Student: The target is the Activator of Hsp90 ATPase homologue 1/2-like C-terminal domain-containing protein from Microbacteriaceae, possibly a single domain of it: MTAVLTVRRRIAASADRLFDAWLDPRALAVWMRRDGSAESAATVDPRVGGAFTITMNDPQGAFVHGGTYTVIDRPHRLEFTWRSDATHQTDSVVRVSFEPDGDATVVEVRHERLPDALAVELHTGGWTEILSGFARRYDEEAA

The starting design is a 63-residue minibinder: NLDGPSISVRIVENGDTVTLTLDEDGEITQEAEQKDDSLEAFLDLIRRIQERFARFLERIFGR

Predicted structure:
């Protein structure tokens, strides 16, 4: 079994601003987390071939995610590998696009090479929740 | 908020493909393509995918 997950969200903010939040470890610590979780810890080497680590501090415990950037095309596209316990410690691929739409940006997370249906279910829930939190923090029209 | 998420999941097993899409209005669409010779295996894949994502969709939109 192989799977591709796509989650899309339109956010009233510039592609530049949204893209930069995906490479800034201080921003990631704030937004790259599930609802109800404490701030994450992030380290980022923001270059092609550079590594990152994101530790999400959920109520159940700390969950480590890591990977390597494979494409950094500011502000349009970011691609990186993604490995965690939820991927059975195998590399999966995340491709993020930032497409302008008037004054807003459509952010699309495409997650490929997920190893099984449980991984797809977990990451569908995770990305949906995380991107909703991202939108709440960055959407300039949210009240 | 009209800017809710849209979600698409595409599963490939033994060449058979199932795609589930949830749009911003909460409308669910399903597409499937059989490539393997076993209709029983294809229908089983469809059933398993639908069952998993029914629980997920309730968590997202049932709250």
């Amino acid at each position: 079994m192989t799977a591709v997950l796509t989650v899309r969200r339109r956010i009233a903010a510039s592609a530049d601003r949204l893209f930069d939040a995906w490479l800034d470890p201080r921003a990631l610590a704030v937004w790259m987390r599930r609802d109800g979780s404490a701030e994450s810890a992030a380290t980022v080497d923001p270059r092609v071939g550079g590594a990152f680590t994101i530790t999400m501090n959920d109520p159940q415990g700390a969950f480590v995610h890591g990977g390597t950037y494979t494409v950094i095309d500011r502000p349009h596209r970011l691609e990186f590998t993604w490995r965690s316990d939820a991927t059975h410690q195998t590399d999966s691929v995340v491709r993020v696009s930032f497409e302008p739409d008037g004054d807003a940006t459509v952010v699309e997370v495409r997650h490929e090479r997920l190893p099984d249906a449980l991984a797809v279910e977990l990451h569908t829930g995770g990305w949906t929740e995380i991107l909703s939190g991202f939108a709440r923090r960055y959407d300039e029209e949210a009240a | 908020n009209l800017d809710g998420p849209s979600i698409s999941v595409r599963i490939v097993e033994n060449g058979d493909t199932v795609t589930l899409t949830l749009d911003e209005d909460g409308e669910i669409t399903q597409e499937a393509e059989q490539k393997d010779d076993s209709l029983e295996a294809f229908l089983d894949l469809i059933r398993r995918i639908q069952e998993r994502f029914a629980r997920f969709l309730e968590r997202i939109f049932g709250r």

Where do they meet?

Tutor: The binder's first strand pairs with a target strand: its S6, S8, R10 and V12 form backbone hydrogen bonds with target R8, T6, V4 and T2. The binder's helix lies against the target helix spanning A117 to T128. All structures and outcomes here are computed predictions, untested by experiment.

Student: Binder I11, on that first strand, rests against target M1 and A3. With I11F, is binding predicted to drop?

Tutor: No, it's predicted to rise, and this becomes the working design. F11 keeps both contacts and reaches target V120, though binder F56 loses target G125. The larger ring probably spans the space between the target's strand and helix better.

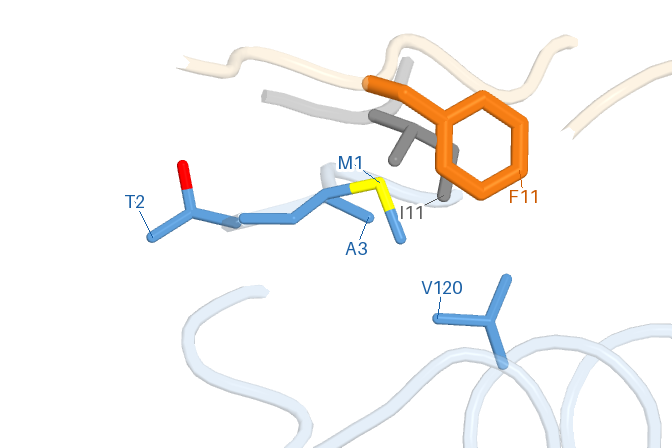
I11F beside target M1, T2, A3 and V120, with the old side chain gray, the new one orange and target residues blue. Only one of the repeated predictions is pictured each time, with dashes for its possible hydrogen bonds; the discussion ignores those that don't recur across predictions.

Student: Binder N1, in a loop, has no lasting target contact. Does N1W leave binding unchanged?

Tutor: No, predicted binding falls sharply, so N1 stays. The variant has no reliable bound structure, and the contacts don't explain why.

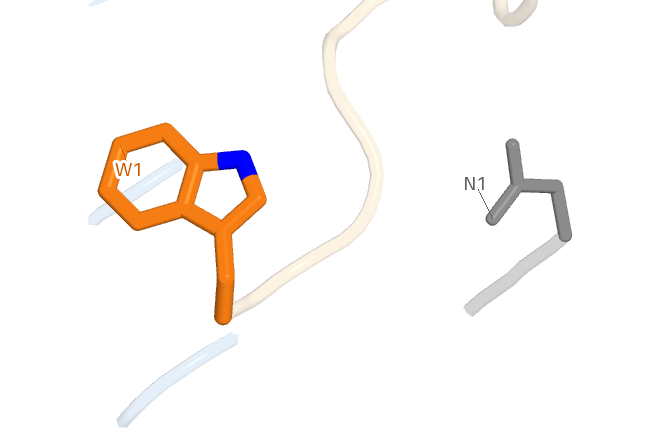
N1W laid onto the earlier pose, with no target residue near enough to draw.

Student: Binder F11 touches target M1, A3 and V120. Is F11L bad news?

Tutor: Yes, very bad in the prediction, and F11 stays. The binder can no longer be placed with confidence. Leucine is hydrophobic too, so size and shape seem to matter here.

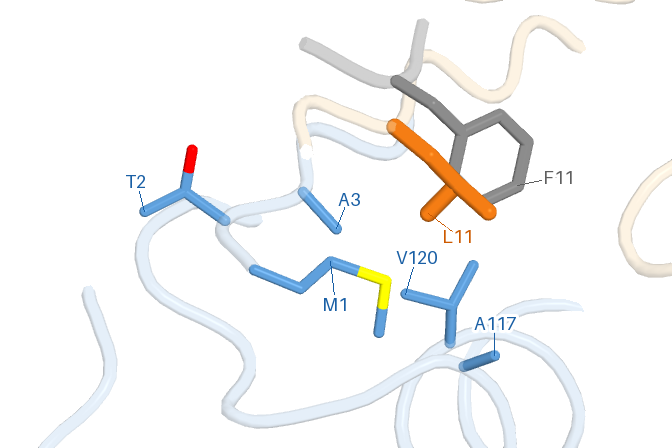
F11L with target M1, T2, A3, A117 and V120.

Student: Binder R10 pairs with target V4 and sits near the like charge of target R110. Is R10E neutral for binding?

Tutor: Yes, it's predicted to be about neutral, and isn't carried forward. The like-charge pairing disappears and the backbone bond remains, suggesting that the backbone matters more than the charge here.

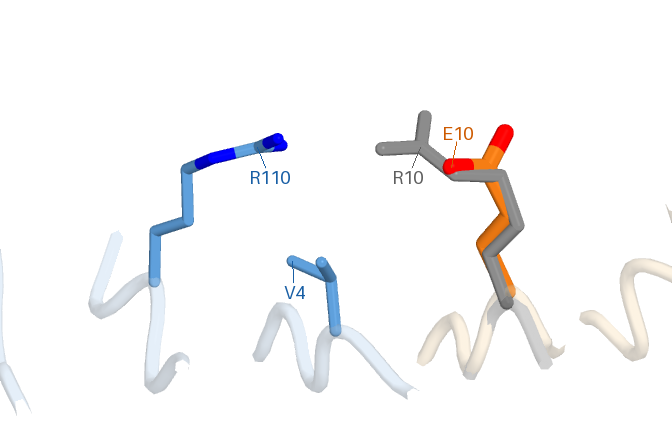
R10E with target V4 and R110.

Student: Binder loop residue D3 has a backbone hydrogen bond to target R9, and L45 on the binder's helix grazes target M1. Does D3Y+L45Y retain less affinity than the working design?

Tutor: Yes, far less is predicted, so both are dropped. No dependable pose emerges. Either bulky tyrosine could be responsible, and this variant can't separate them.

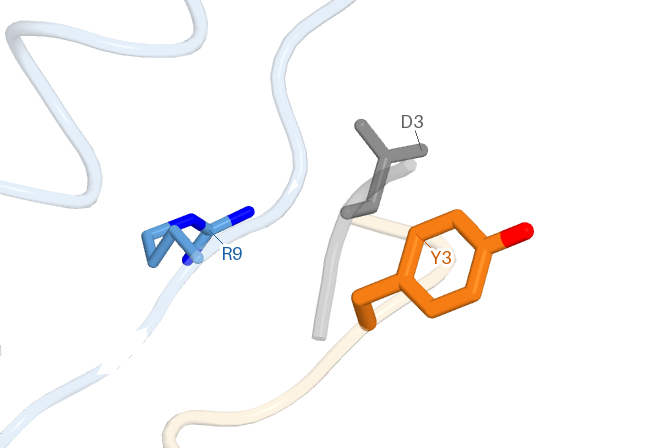
D3Y laid onto the earlier pose, beside target R9.

Student: F56, on the binder's helix, lies against target E121 and T124. Would F56I improve, impair or maintain binding?

Tutor: It's expected to improve it, and joins the working design. I56 keeps both partners, while binder P5 gains target T128, binder F11 gains target A117, and binder R55 forms a salt bridge with target E121. A smaller hydrophobic side chain may let the helices settle together better.

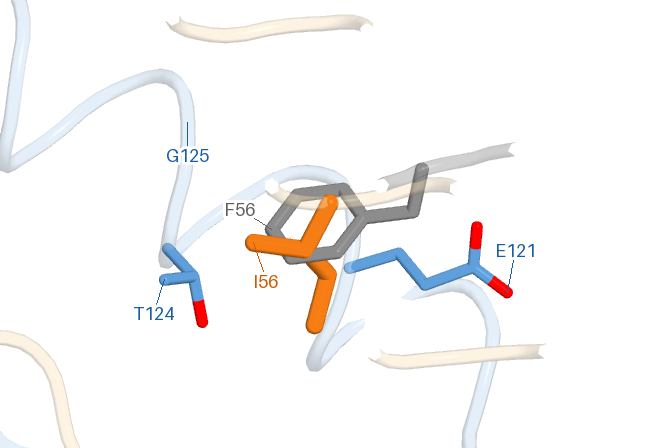
F56I with target E121, T124 and G125.

Student: Binder loop residue E24 forms a salt bridge with target R8, and binder I56 touches target E121 and T124. Assume E24D+I56N is introduced. Is binding predicted to drop?

Tutor: Yes, steeply, and neither is kept. The shorter D24 loses its bridge, and N56 trades packing for a hydrogen bond to target E121. Binder I60 gains target T124, but binder F11 loses target A117 and binder R55 loses its bridge. Either mutation could explain the fall.

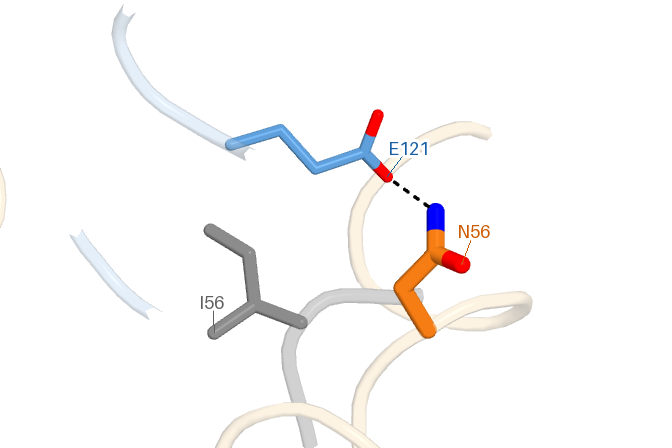
I56N beside target E121, with the old binder laid onto the new pose.

Student: Binder L2, in a loop, holds no steady contact. Does L2Q leave binding unchanged?

Tutor: Yes, predicted binding is roughly unchanged, so L2 stays. Q2 only brushes target R9, A135, R136, D139 and A142, probably too lightly to matter.

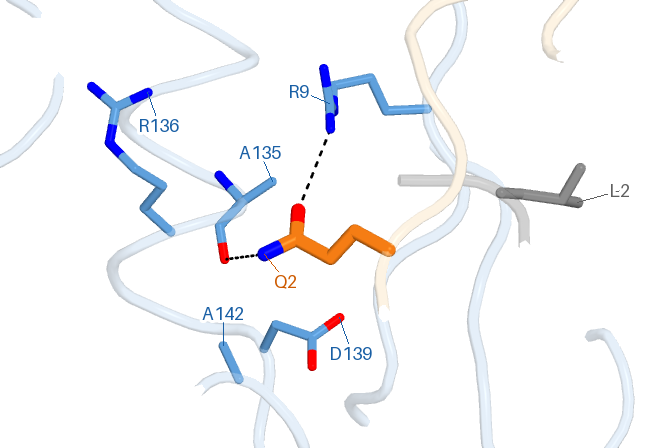
L2Q with target R9, A135, R136, D139 and A142, the old binder laid onto the new pose.

Student: P5, on the binder's first strand, leans on target T128. Is P5E bad news?

Tutor: No, it's predicted to be neither good nor bad, and isn't adopted. E5 packs against target R9, forms a salt bridge with it and hydrogen-bonds to the backbone of target S132. Binder V9 gains target V120, while binder I60 loses target G125. The cost of stripping water from charged groups may offset the new bonds.

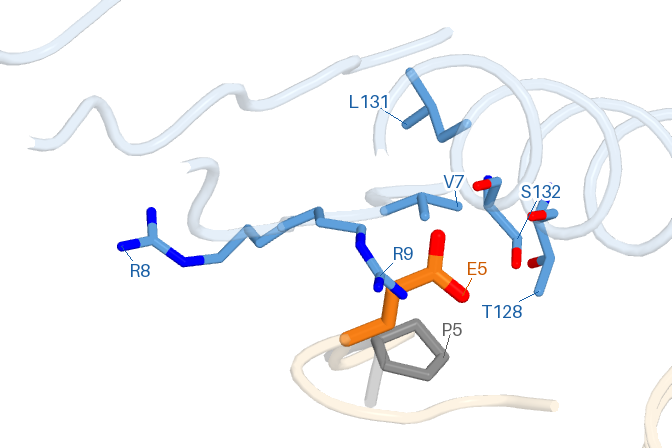
P5E with target V7, R8, R9, T128, L131 and S132.

Student: Binder I56 sits against target E121 and T124. Is I56K a neutral change?

Tutor: No, it's predicted to be detrimental, so I56 stays. K56 touches target E121 without a salt bridge and loses T124. Binder I7 and F53 gain contacts, but binder P5 loses target T128, and binder F11 and R52 lose target A117. The position seems to prefer compact hydrophobic packing despite the nearby acid.

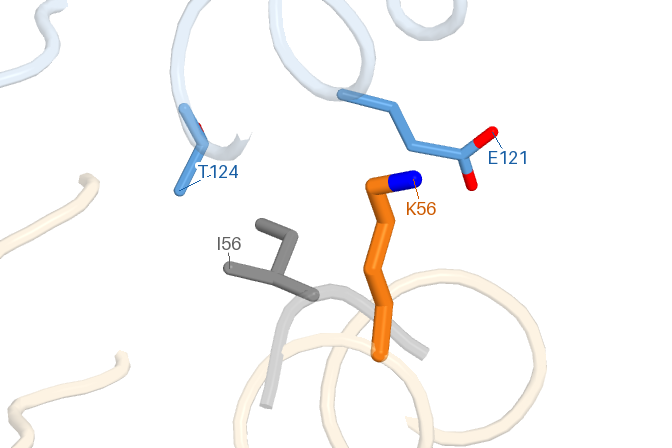
I56K with target E121 and T124.

Student: Binder S8 pairs through its backbone with target T6. Does S8H retain less affinity?

Tutor: Yes, much less in the prediction, and S8 stays. H8 keeps the backbone bond, so the contacts don't account for the loss.

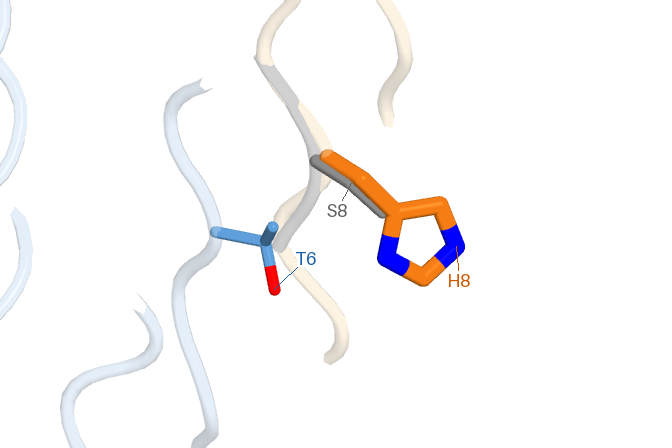
S8H beside target T6.

Student: Binder P5 touches target T128, and binder F11 touches target M1, A3 and A117. What's your estimate for P5L+F11R?

Tutor: It's expected to impair binding severely, and is set aside. No trustworthy pose results. Putting a charge in F11's nonpolar surroundings is a plausible cause, though this pair alone can't assign blame.

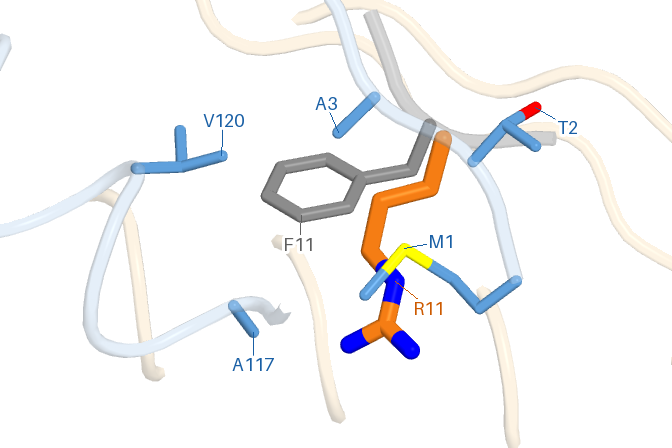
F11R laid onto the earlier pose, with target M1, T2, A3, A117 and V120.

Student: Binder S6 pairs with target R8. R52, on the binder's helix, touches target A117 and forms a salt bridge with target E121. With S6T+R52L, is binding predicted to drop?

Tutor: No, it's predicted to rise, and both enter the working design. Binder T6 keeps the backbone bond and also packs against target R8. L52 gives up the bridge and rests on target A117 and E121, while binder V9 gains target V120. Better packing at either position could be the reason.

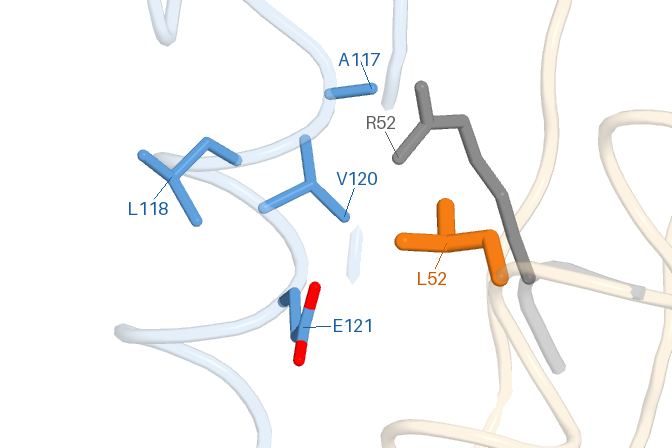
R52L with target A117, L118, V120 and E121.

Student: Binder T6 now both bonds to and leans on target R8. Does reverting it, T6S, leave binding unchanged?

Tutor: Yes, predicted binding stays about level, and the working design keeps T6. Serine holds the backbone bond without the packing, and binder E13 gains target M1. This points to R52L as the source of the gain, probably because leucine suits target A117 and the nonpolar stem of E121.

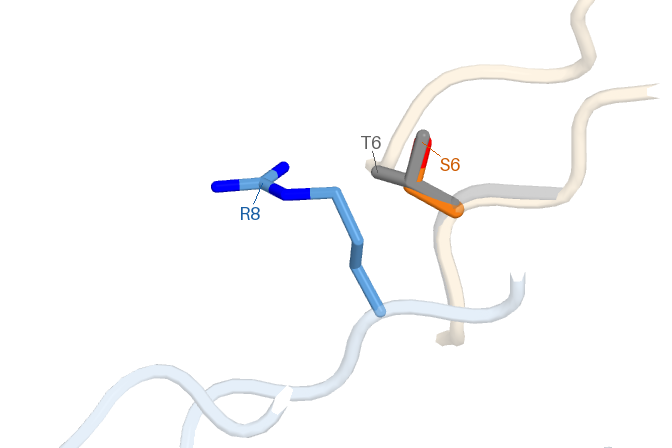
T6S beside target R8.

Student: Binder N1 now skims target E141 and A142. Is N1M bad news?

Tutor: No, it's neither good nor bad in the prediction, and N1 stays. The methionine only grazes target E141, apparently adding little.

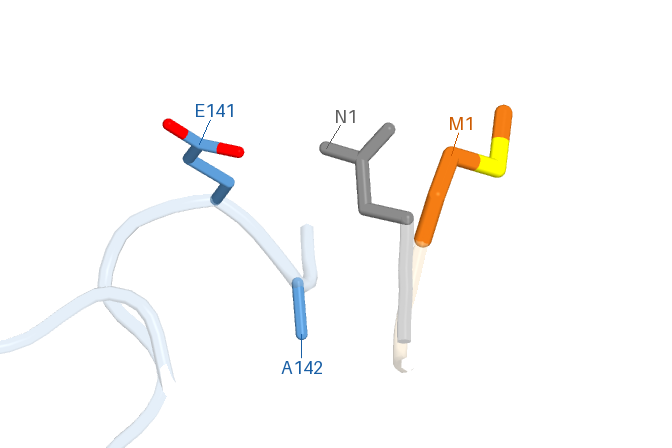
N1M with target E141 and A142.

Student: E13, on the binder's first strand, just reaches target M1. Is E13M neutral?

Tutor: No, it's predicted to be strongly detrimental, so E13 stays. M13 does pack against target M1, and binder I7, L45 and R48 gain contacts. But binder V9 loses target V120, and binder R55 and I56 stop packing against target E121. The new contact may come with a poorer overall fit.

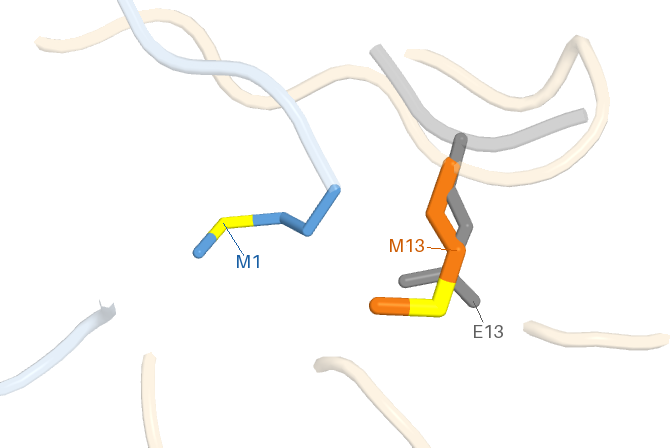
E13M beside target M1.

Student: Binder P5 now lies against target R9 and T128. Would P5L alone improve, impair or maintain binding?

Tutor: It's expected to improve it, and is kept. L5 holds both contacts, and binder G4 gains a backbone hydrogen bond with target R10. Binder E13 and L52 also pick up target M1 and V120, respectively. Removing proline's backbone constraint probably lets the strand pairing extend. It also suggests that F11R caused the loss in P5L+F11R.

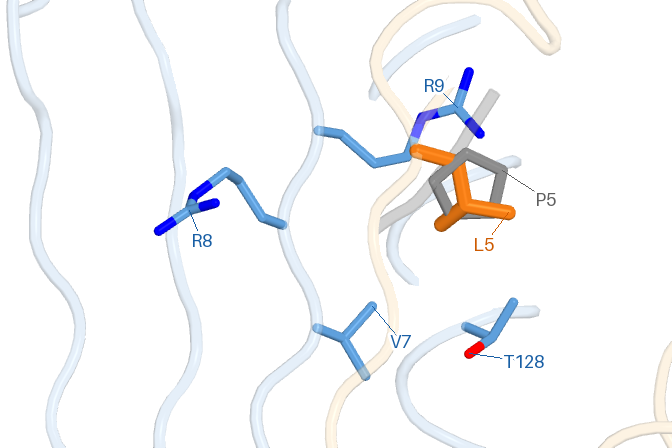
P5L with target V7, R8, R9 and T128.

Student: Which design comes out best overall?

Tutor: The one carrying P5L+S6T+I11F+R52L+F56I, which has a confidently modelled interface and is predicted to bind far better than the start: NLDGLTISVRFVENGDTVTLTLDEDGEITQEAEQKDDSLEAFLDLIRRIQELFARILERIFGR

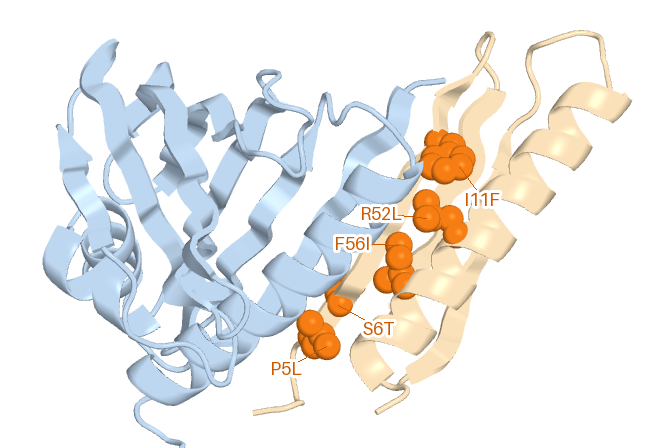
The final complex, with the target pale blue, the binder pale orange and side chains that differ from the start as orange spheres.

Student: So what does this target want from a binder?

Tutor: The predictions favor an extended strand pairing, with binder positions 4, 6, 8, 10 and 12 bonded through the backbone to target R10, R8, T6, V4 and T2. Between them belong hydrophobic side chains: leucine at 5 and isoleucine at 7 against target T128, valine at 9 against target V120, and phenylalanine at 11 against target M1 and A3.

On the binder's helix, they favor aliphatic L52, I56 and I60 along the target helix, with binder R55 and R59 supplying salt bridges to target E121.

They disfavor proline at binder position 5, histidine at 8, methionine at 13, a smaller or probably a charged residue at 11, and lysine or possibly other polar residues at 56. Large aromatics at the binder's margins also look risky, and an extra contact is no assurance of better predicted binding.